Target, GDP-fucose protein O-fucosyltransferase 1 from Protostomia: MNLQFTILVIFHFFPLHLSTDPNGYIAYCPCMGRFGNQADHFLGALGFSRGINRTLILPPWVEYKFGASRSIQVPFDTYFQVEPLQKYHRVVLMEEFMKDIAPTLWPPEKRVSFCYTTRGSSNGCNAKEGNPFGPFWDTFDVDFVSSQFYGPLHYDVHHSDVAFKWRQAYPSDEFPVLAFAGAPASFPVQPENKGLHKYLAWSDTVSNEADEFIKTKLPRGAFIALHLRNGLDWVRACEHIKSSPSLFAAPQCLGYRGEGGKATVDMCLPDARIVTKQVKRLARGVKDLAAVAVATDSNDMIPELSKALARMEVQVVRIEGSSPHVELAIMGRANFFIGNCISSFSAFVVRERSVRGLPFEFWAYPPPTKKTPSSHDEL

Starting design, a 64-residue minibinder: DEELQKDLQPFIELYIDQKLQYYQREHGDDEEDLKKYRKKLEDQFEELKKEYSPRDIFIMYLWV

Modelled complex:
């Protein structure tokens, strides 16, 4: 009588333990910047997680609502499908991990935060200090009992010796989760991880809204998508372009060592003259062109573009969506795209188009060739 | 807004950590060189704080 109950209880417990990853997990807060930055960091974190052979916990995105005092957390799969990522590496939604795995594998006493610095900038990683850091972890009732400073370990785990050092320093039986205070990744995304964008597939909700915009708001035929970045915050950022020639996402077109030249004001903040001239040149080369569609944070330049294209039977339309993600998806679907080399928002579209073999350009690219007479003018 | 910008220090620390990762990848992991580079970045942010509001620093460097 009691023997059958004992056997059934033992049998049920064994299968539950086999569903976890014995190699451990990686968690992080996507706490830097807006979506464009967070996407760059995600691709780096994805490559990192495969390199050290740990399941990546897919974090919710960090967003800021107008008028709200605190950041919000939006589930990862609100915008992207999970299954395509699994073709590359093991992933699990943060919500699923915290519900189904963490109660057994990641009890409170094992919750250690990880950060690079080994110096006395603090007594710990301060992984929950401030907005959005505290709210991110509080969403899951996570508190950290201690900190680990992993410097000088770095994220270049394409080298097997670097990956081995991570596994040796932080074995999964002692550290079931590496909870990074910030993404274990660089900004902008490094060249070896840019191709991982092929595993990012828009959710059906985002895709369907993008397709509906193109179907109902654009005339039939080809279209060119434009990304214009010219809001007040961007104007202020571009004032620093001369002192920071690799500003933001600029390495995407100028190279990670500056081999393509230095960023210029015209690349950062193209005026209507530059924009209309470049669009008009491209429009002549696009067969069956019916529209130019503009996404922007401020001035869409539609009057100037409509005037420049008046003889071509082309509509100039503002790109609109319920979220920035829909706008990115629309721009990714265009027959041609022109974006801002310095903008991480444009960089997302360019990566998507690159992995699909679709054409794009950057505003005012390439920069003027610099003469080298200064090194010739020896004193 | 004001709530997002009341304390820049956590963002500055993450920014510096990312720059150290990039620097180390390109220039090696000599501990004294990394300390010197970190000090350089810290000093640059201290100079920015003298000339710009927390909001402007956040927008220009930390809020990409």
């Amino acid at each position: 009588m009691n023997l059958q109950f004992t056997i059934l209880v033992i049998f049920h417990f064994f299968p539950l333990h086999l569903s976890t990853d014995p190699n451990g997990y990686i968690a992080y807060c996507p706490c830097m910047g807006r979506f464009g930055n967070q996407a760059d960091h995600f691709l780096g974190a994805l490559g990192f997680s495969r390199g050290i052979n740990r399941t990546l916990i897919l974090p919710p995105w960090v967003e800021y609502k107008f008028g709200a005092s605190r950041s919000i957390q939006v589930p990862f799969d609100t915008y992207f499908q999970v299954e395509p990522l699994q073709k590359y590496h093991r992933v699990v939604l943060m919500e699923e991990f915290m519900k189904d795995i963490a109660p057994t594998l990641w009890p409170p006493e094992k919750r250690v935060s990880f950060c690079y610095t080994t110096r006395g900038s603090s007594n710990g990683c301060n992984a929950k200090e401030g907005n959005p850091f505290g709210p991110f972890w509080d969403t899951f009732d996570v508190d950290f009992v201690s900190s680990q400073f992993y410097g000088p370990l770095h994220y270049d785990v394409h080298h097997s010796d670097v990956a081995f050092k991570w596994r040796q320093a932080y074995p999964s039986d002692e550290f079931p989760v590496l909870a990074f205070a910030g993404a274990p990744a660089s900004f902008p995304v490094q060249p070896e991880n840019k191709g991982l964008h092929k595993y990012l597939a828009w959710s059906d909700t985002v895709s369907n809204e993008a397709d509906e915009f193109i179907k109902t708001k654009l005339p039939r035929g080809a279209f060119i998508a434009l990304h214009l970045r010219n809001g007040l915050d961007w104007v202020r950022a571009c004032e620093h372009i001369k002192s920071s020639p690799s500003l933001f996402a600029a390495p995407q077109c100028l190279g990670y060592r500056g081999e393509g030249g230095k960023a210029t004001v015209d690349m950062c903040l193209p005026d209507a003259r530059i924009v209309t001239k470049q669009v008009k040149r491209l429009a002549r080369g696009v067969k069956d062109l019916a529209a130019v569609a503009v996404a922007t944070d401020s001035n869409d330049m539609i009057p100037e573009l409509s005037k420049a294209l008046a003889r071509m039977e082309v509509q100039v339309v503002r790109i609109e969506g319920s979220s920035p993600h829909v706008e990115l998806a629309i721009m990714g679907r265009a027959n041609f795209f022109i974006g801002n080399c310095i903008s991480s928002f444009s960089a997302f579209v360019v990566r998507e188009r690159s992995v699909r073999g679709l054409p794009f350009e950057f505003w005012a690219y390439p920069p003027p060739t610099k003469k080298t007479p200064s090194s010739h003018d020896e004193l | 807004d004001e709530e997002l910008q009341k304390d820049l220090q956590p963002f500055i620390e993450l920014y510096i950590d990312q720059k150290l990762q990039y620097y180390q990848r390109e220039h090696g992991d000599d501990e004294e060189d990394l300390k010197k580079y970190r000090k350089k970045l810290e000093d640059q942010f201290e100079e920015l704080k003298k000339e710009y509001s927390p909001r402007d620093i956040f927008i220009m460097y930390l809020w990409v």

The site is broad and made largely of loops. The first of the binder's three helices runs from a hydrophobic patch at target Met32 and Phe133, past target Tyr116, His154 and Tyr155, to charged residues including target Asp156 and Glu192. Binder helix 3 lies against a target helix carrying Asp233, Arg236 and His240. All structures and binding effects described here come from a prediction model, and none has been measured in the lab. Each round starts from the best design so far, the incumbent, and is compared with it.

Round 1 is Phe11Tyr in helix 1, where the phenylalanine rests against target Met32, Pro132 and Phe133. Predicted binding is stronger, and this variant becomes the incumbent. The tyrosine keeps Met32 and Phe133 but leaves Pro132. Nearby, binder Asp7 gains a hydrogen bond to the backbone of target Asn131, although binder Gln21 and Trp63 each give up a contact. The ring probably preserves the hydrophobic fit while the hydroxyl alters how this end of the helix sits.

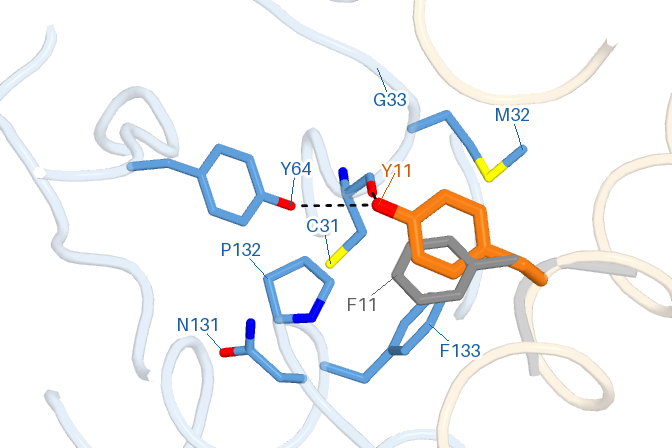
Phe11Tyr, with the old side chain in gray, the new one in orange, and target residues including Met32, Pro132 and Phe133 in blue. Each close-up shows one of several predicted models, with close polar atoms joined by dashes; the text goes by what most predictions agree on, which may be fewer bonds.

Round 2 combines Leu20Phe and Gln21Val in helix 1 with Leu34Met in helix 2. Leu20 leans on target Tyr116, which Leu34 only grazes. Gln21 contacts target Tyr116, Tyr150, His154 and Tyr155, with a hydrogen bond to Tyr150. The modelled interaction gets much weaker, so the incumbent stays. Phe20 and Met34 keep the same partner, but Val21 retains only Tyr155. A short, branched valine is a plausible poor substitute for a long polar side chain, though the blame cannot be assigned to one change.

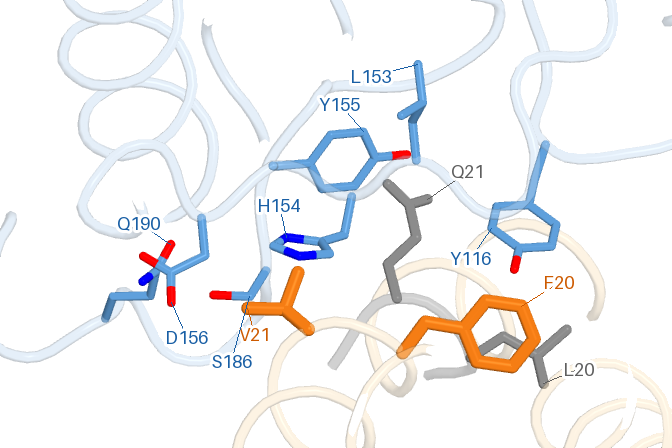
Gln21Val and Leu20Phe beside target Tyr116, His154 and Tyr155.

In round 3, Leu62Phe replaces a helix 3 leucine that just brushes target Gly33. The change is computed to be unfavorable and is dropped. Phe62 reaches target Met32 and some other contacts appear, while binder Gln21 and Arg25 lose packing against target Tyr150 and Gln190, respectively. Making room for the ring may disturb helix 1, but the contacts give no clear cause.

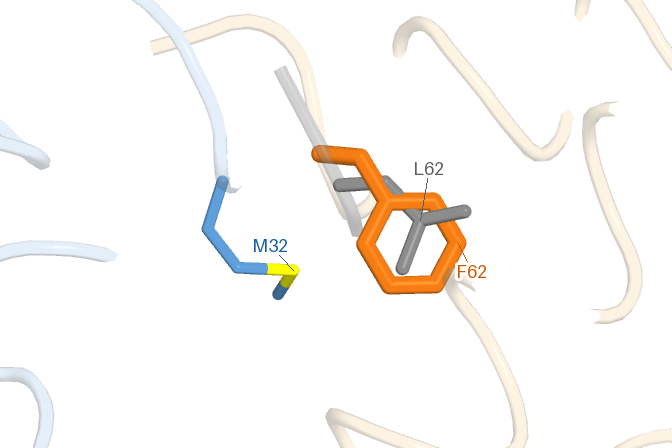
Leu62Phe next to target Met32.

Round 4 brings together Asp7Leu, Gln18Trp and Tyr52Gln. In helix 1, Asp7 touches target Gly130 and hydrogen-bonds to the Asn131 backbone, while Gln18 bonds to target His41 and the Ala183 backbone. Tyr52, in a loop, lies against target His240. This variant is a far poorer predicted binder and is set aside. Leu7 and Gln52 make no lasting contact, and Trp18 meets target Ser186 and Phe187 without the old hydrogen bonds. Losing several anchors at once probably outweighs the added bulk, though their separate costs are unknown.

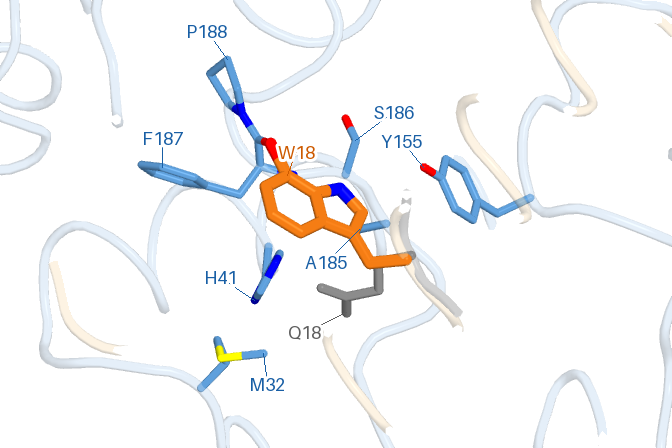
Gln18Trp among target His41, Ser186 and Phe187.

Round 5 tests Gln18Glu alone, again replacing the glutamine bonded to target His41 and the Ala183 backbone. The modelled interaction gets stronger, and Glu18 is carried forward. It keeps the His41 hydrogen bond, touches target Ser186 and trades the Ala183 bond for one to the Phe187 backbone. Glutamate has nearly the same shape as glutamine, and both its side-chain oxygens accept hydrogen bonds, which seems to suit this polar spot.

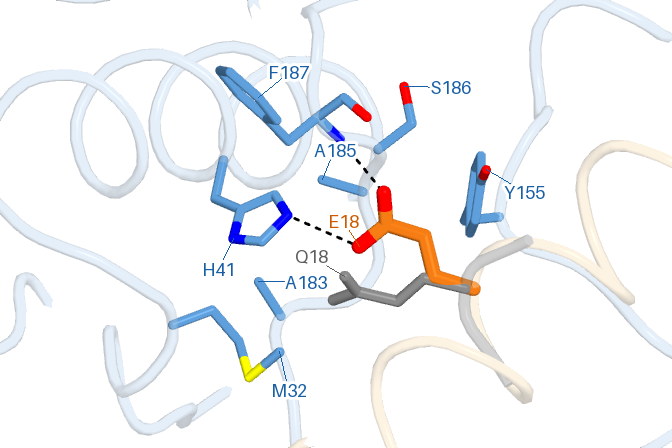
Gln18Glu with target His41, Ala183, Ser186 and Phe187.

Round 6 is Tyr22Glu, at a helix 1 position with only glancing contacts to target Tyr155 and Tyr256. Predicted binding is about the same, and the incumbent stands. Glu22 still skims Tyr155, so the ring was apparently contributing little.

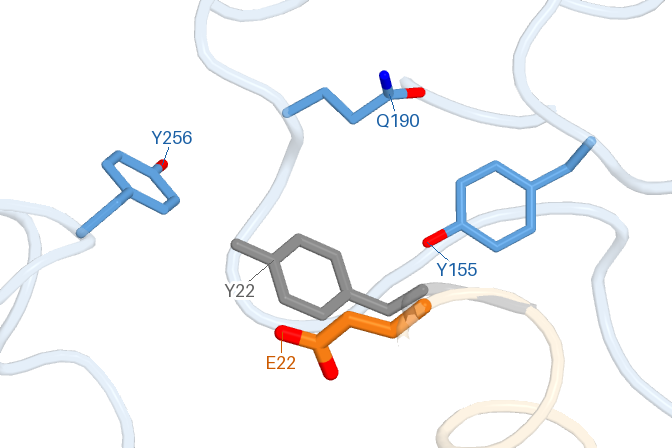
Tyr22Glu near target Tyr155, Gln190 and Tyr256.

With Leu20Tyr, round 7 changes only the leucine lying against target Tyr116. Predicted binding is much weaker, and the change is discarded. Tyr20 still meets Tyr116, but binder Asp17 loses its hydrogen bond to that residue's backbone. A large ring here may crowd the target loop and push it away from Asp17. That would also fit round 2, where position 20 is phenylalanine.

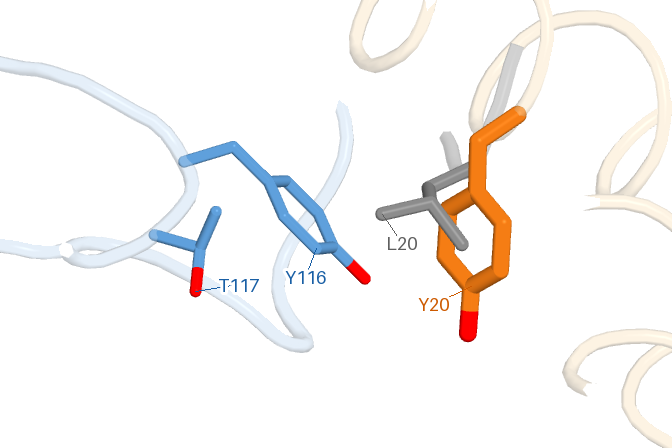
Leu20Tyr beside target Tyr116 and Thr117.

Round 8, Glu13Asp, shortens a helix 1 side chain that forms a salt bridge with target Arg119. The change is computed to be roughly neutral and is not adopted. Asp13 stays in contact with Arg119 without the bridge, suggesting that this ion pair is worth little.

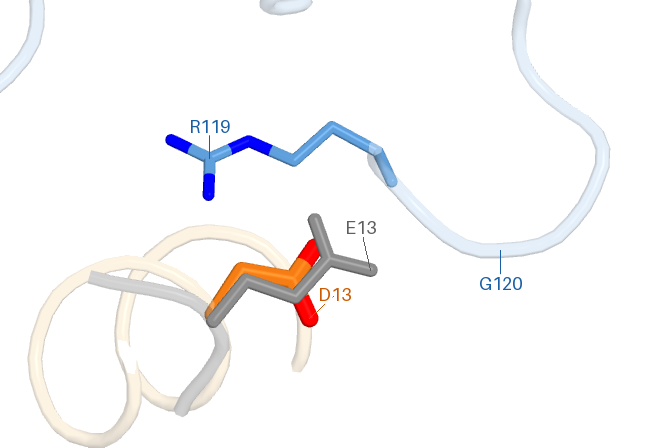
Glu13Asp with target Arg119 and Gly120.

Round 9 joins Pro10Tyr and Glu13Asp in helix 1 with Ile59Met in helix 3. Pro10 sits against target Glu129 and Phe133, Glu13 pairs with target Arg119, and Ile59 touches target Asp233, Arg236 and Ala237. The modelled interaction is essentially unchanged, leaving the incumbent in place. Tyr10 keeps Phe133 and hydrogen-bonds to the backbones of target Cys125 and Asn126, while Asp13 lacks the salt bridge and Met59 holds only Asp233. Gains and losses may cancel, or each may be small.

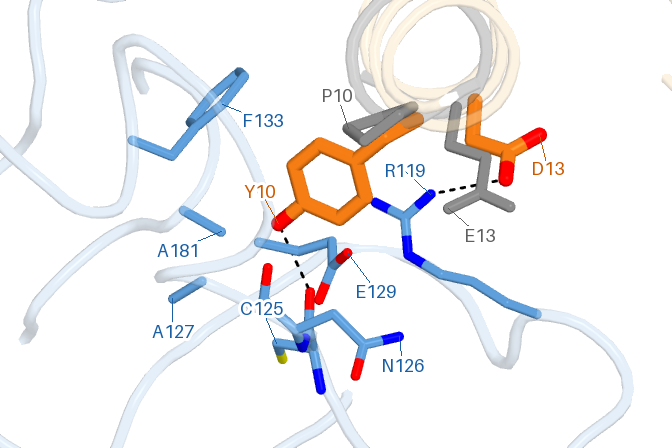
Pro10Tyr and Glu13Asp near target Arg119, Cys125, Asn126 and Phe133.

Round 10 combines Glu13Asp, Leu20Val and Tyr22Glu along helix 1. The old residues respectively pair with target Arg119, lean on Tyr116, and graze Tyr155 and Tyr256. The result is a better predicted binder, and all three changes enter the incumbent. Asp13 and Val20 keep their partners, though without the salt bridge, and Glu22 now meets target Ser186. Binder Arg38 reaches target Thr117, which also puts it near the like charge of Arg119.

Since Glu13Asp and Tyr22Glu are each neutral alone, it is tempting to credit the smaller side chain at position 20. That fits the trouble with rings there, but valine is not tested alone, and the benefit could depend on the combination.

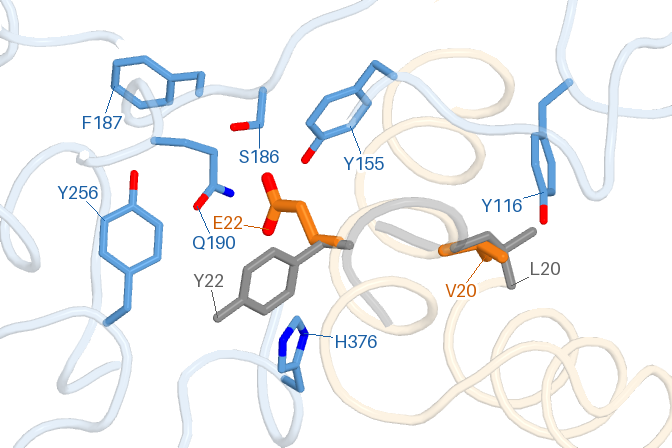
Tyr22Glu and Leu20Val with target Tyr116, Tyr155 and Ser186.

Round 11 makes Gln21Asn and Glu22Gln in helix 1, plus Gln44Lys in helix 2. Gln21 spans target Tyr116, Tyr150, His154 and Tyr155, Glu22 touches target Ser186, and Gln44 touches target Leu379. Predicted binding hardly moves, and none of the changes is kept. Asn21 reaches only His154 and Tyr155. Gln22 takes over a hydrogen bond to the target Phe187 backbone from binder Lys19, and Lys44 adds one to the target Asp377 backbone. New contacts may offset the shorter reach at position 21.

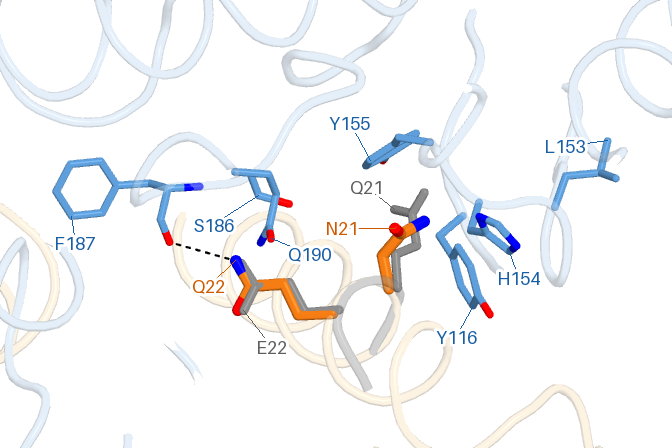
Gln21Asn and Glu22Gln among target His154, Tyr155, Ser186 and Phe187.

In round 12, Gln21Tyr replaces the same glutamine, which sits among those target rings and hydrogen-bonds to Tyr150. The modelled interaction gets weaker, so Gln21 stays. Tyr21 bonds to the backbones of target Tyr155 and Asp156 but loses Tyr150, and binder Lys19 and Glu22 let go of target Phe187 and Ser186. The ring probably makes its new bonds at the expense of its neighbors' fit.

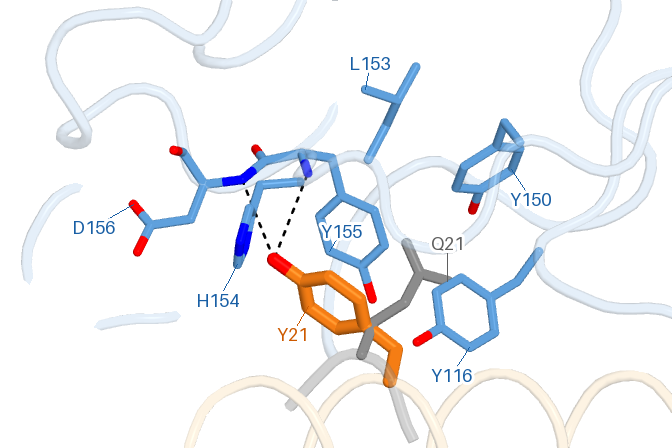
Gln21Tyr with target Tyr116, Tyr150, His154, Tyr155 and Asp156.

Round 13 moves to helix 3 with Tyr61Ser, where the tyrosine contacts target His240 and Leu379. This variant is a poorer predicted binder and is not retained. Ser61 has no stable partner, and amid other shifts binder Asp17 loses a salt bridge to target Arg119. Serine is presumably too small to cover the same surface, and a new hydrogen bond from binder Tyr52 to His240 does not appear to compensate.

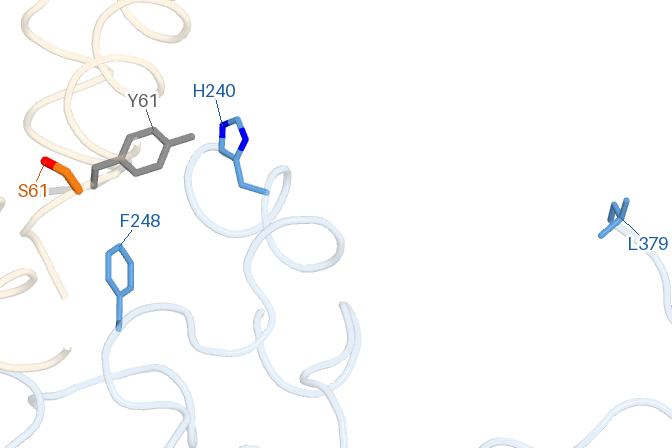
Tyr61Ser near target His240, Phe248 and Leu379.

Round 14 is Phe45Val, at a helix 2 position that rests on target Leu379. The change is computed to be unfavorable, and the incumbent keeps its phenylalanine. Val45 makes no sustained contact with the target, and binder Asp7, Asp17 and Arg38 also lose interactions. A large hydrophobic side chain seems necessary to reach Leu379, and it may support the binder's own fold as well.

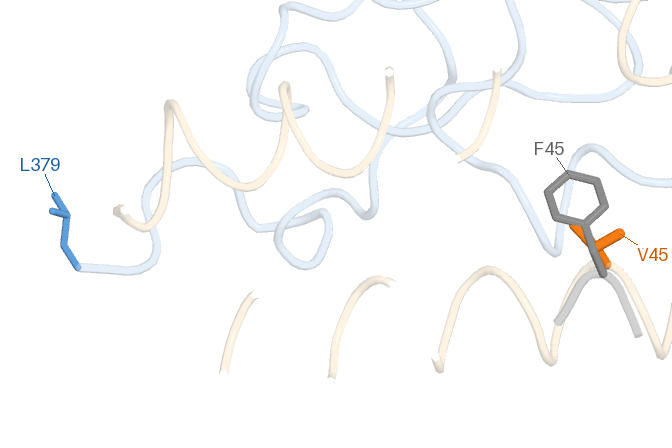
Phe45Val beside target Leu379.

Round 15 tests Arg25Phe in helix 1. The arginine touches target Gln190 and forms salt bridges with Asp156 and Glu192. Predicted binding is about level, so the incumbent is unchanged. Phe25 lies against target His154, Tyr155 and Asp156, suggesting that ring packing can stand in for the charge pairs.

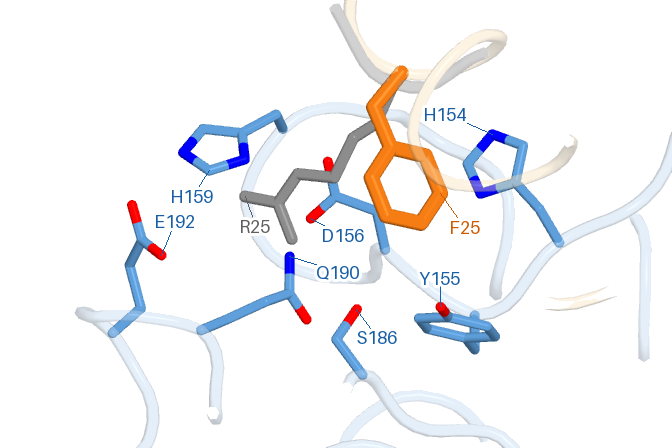
Arg25Phe among target His154, Tyr155, Asp156 and Glu192.

In round 16, Leu14Val alters a helix 1 residue that contacts target Met32, Phe133, Ala181 and Gly182. The modelled interaction is much the same, and Leu14 is retained. Valine keeps Met32 and Phe133 while losing the other two, so that hydrophobic pair is probably what matters here.

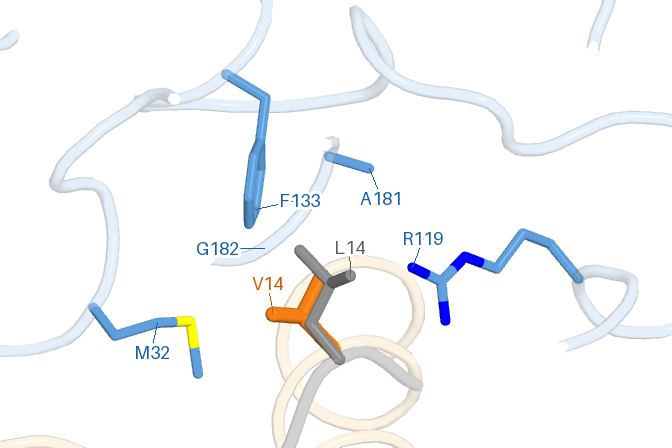
Leu14Val with target Met32, Phe133, Ala181 and Gly182.

The best design overall is the incumbent from round 10: DEELQKDLQPYIDLYIDEKVQEYQREHGDDEEDLKKYRKKLEDQFEELKKEYSPRDIFIMYLWV

It carries Phe11Tyr, Glu13Asp, Gln18Glu, Leu20Val and Tyr22Glu. Its predicted binding is much stronger than that of the start, and its interface is modelled with confidence. In this complex, binder Tyr11 also hydrogen-bonds to the backbone of target Gly33.

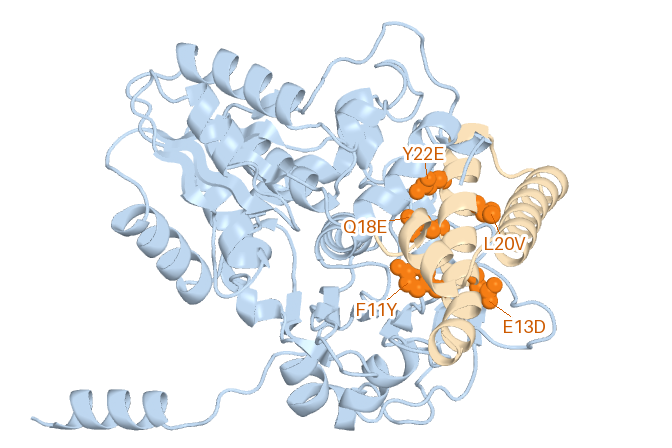
The whole final complex, with the target in pale blue, the binder in pale orange and the side chains that differ from the start as orange spheres.

For this target, the predictions favor a binder whose first helix carries most of the interface. At target Met32 and Phe133, they favor tyrosine at binder position 11 and an aliphatic residue at 14. Further along, they favor glutamate at 18 for target His41 and the Phe187 backbone, and glutamine at 21 to reach target Tyr150. Position 20 does best with a compact aliphatic side chain that leaves binder Asp17 bonded to target Tyr116. On the other helices, the rings of binder Phe45 and Tyr61 are worth keeping against target Leu379, with Tyr61 also covering His240.

Binder positions 13, 22 and 25 look more tolerant, even where a salt bridge is lost. The predictions argue against aromatic rings at 20, 21 and 62, against small residues at 45 and 61, and against stripping the contacts at 7, 18 and 52 together.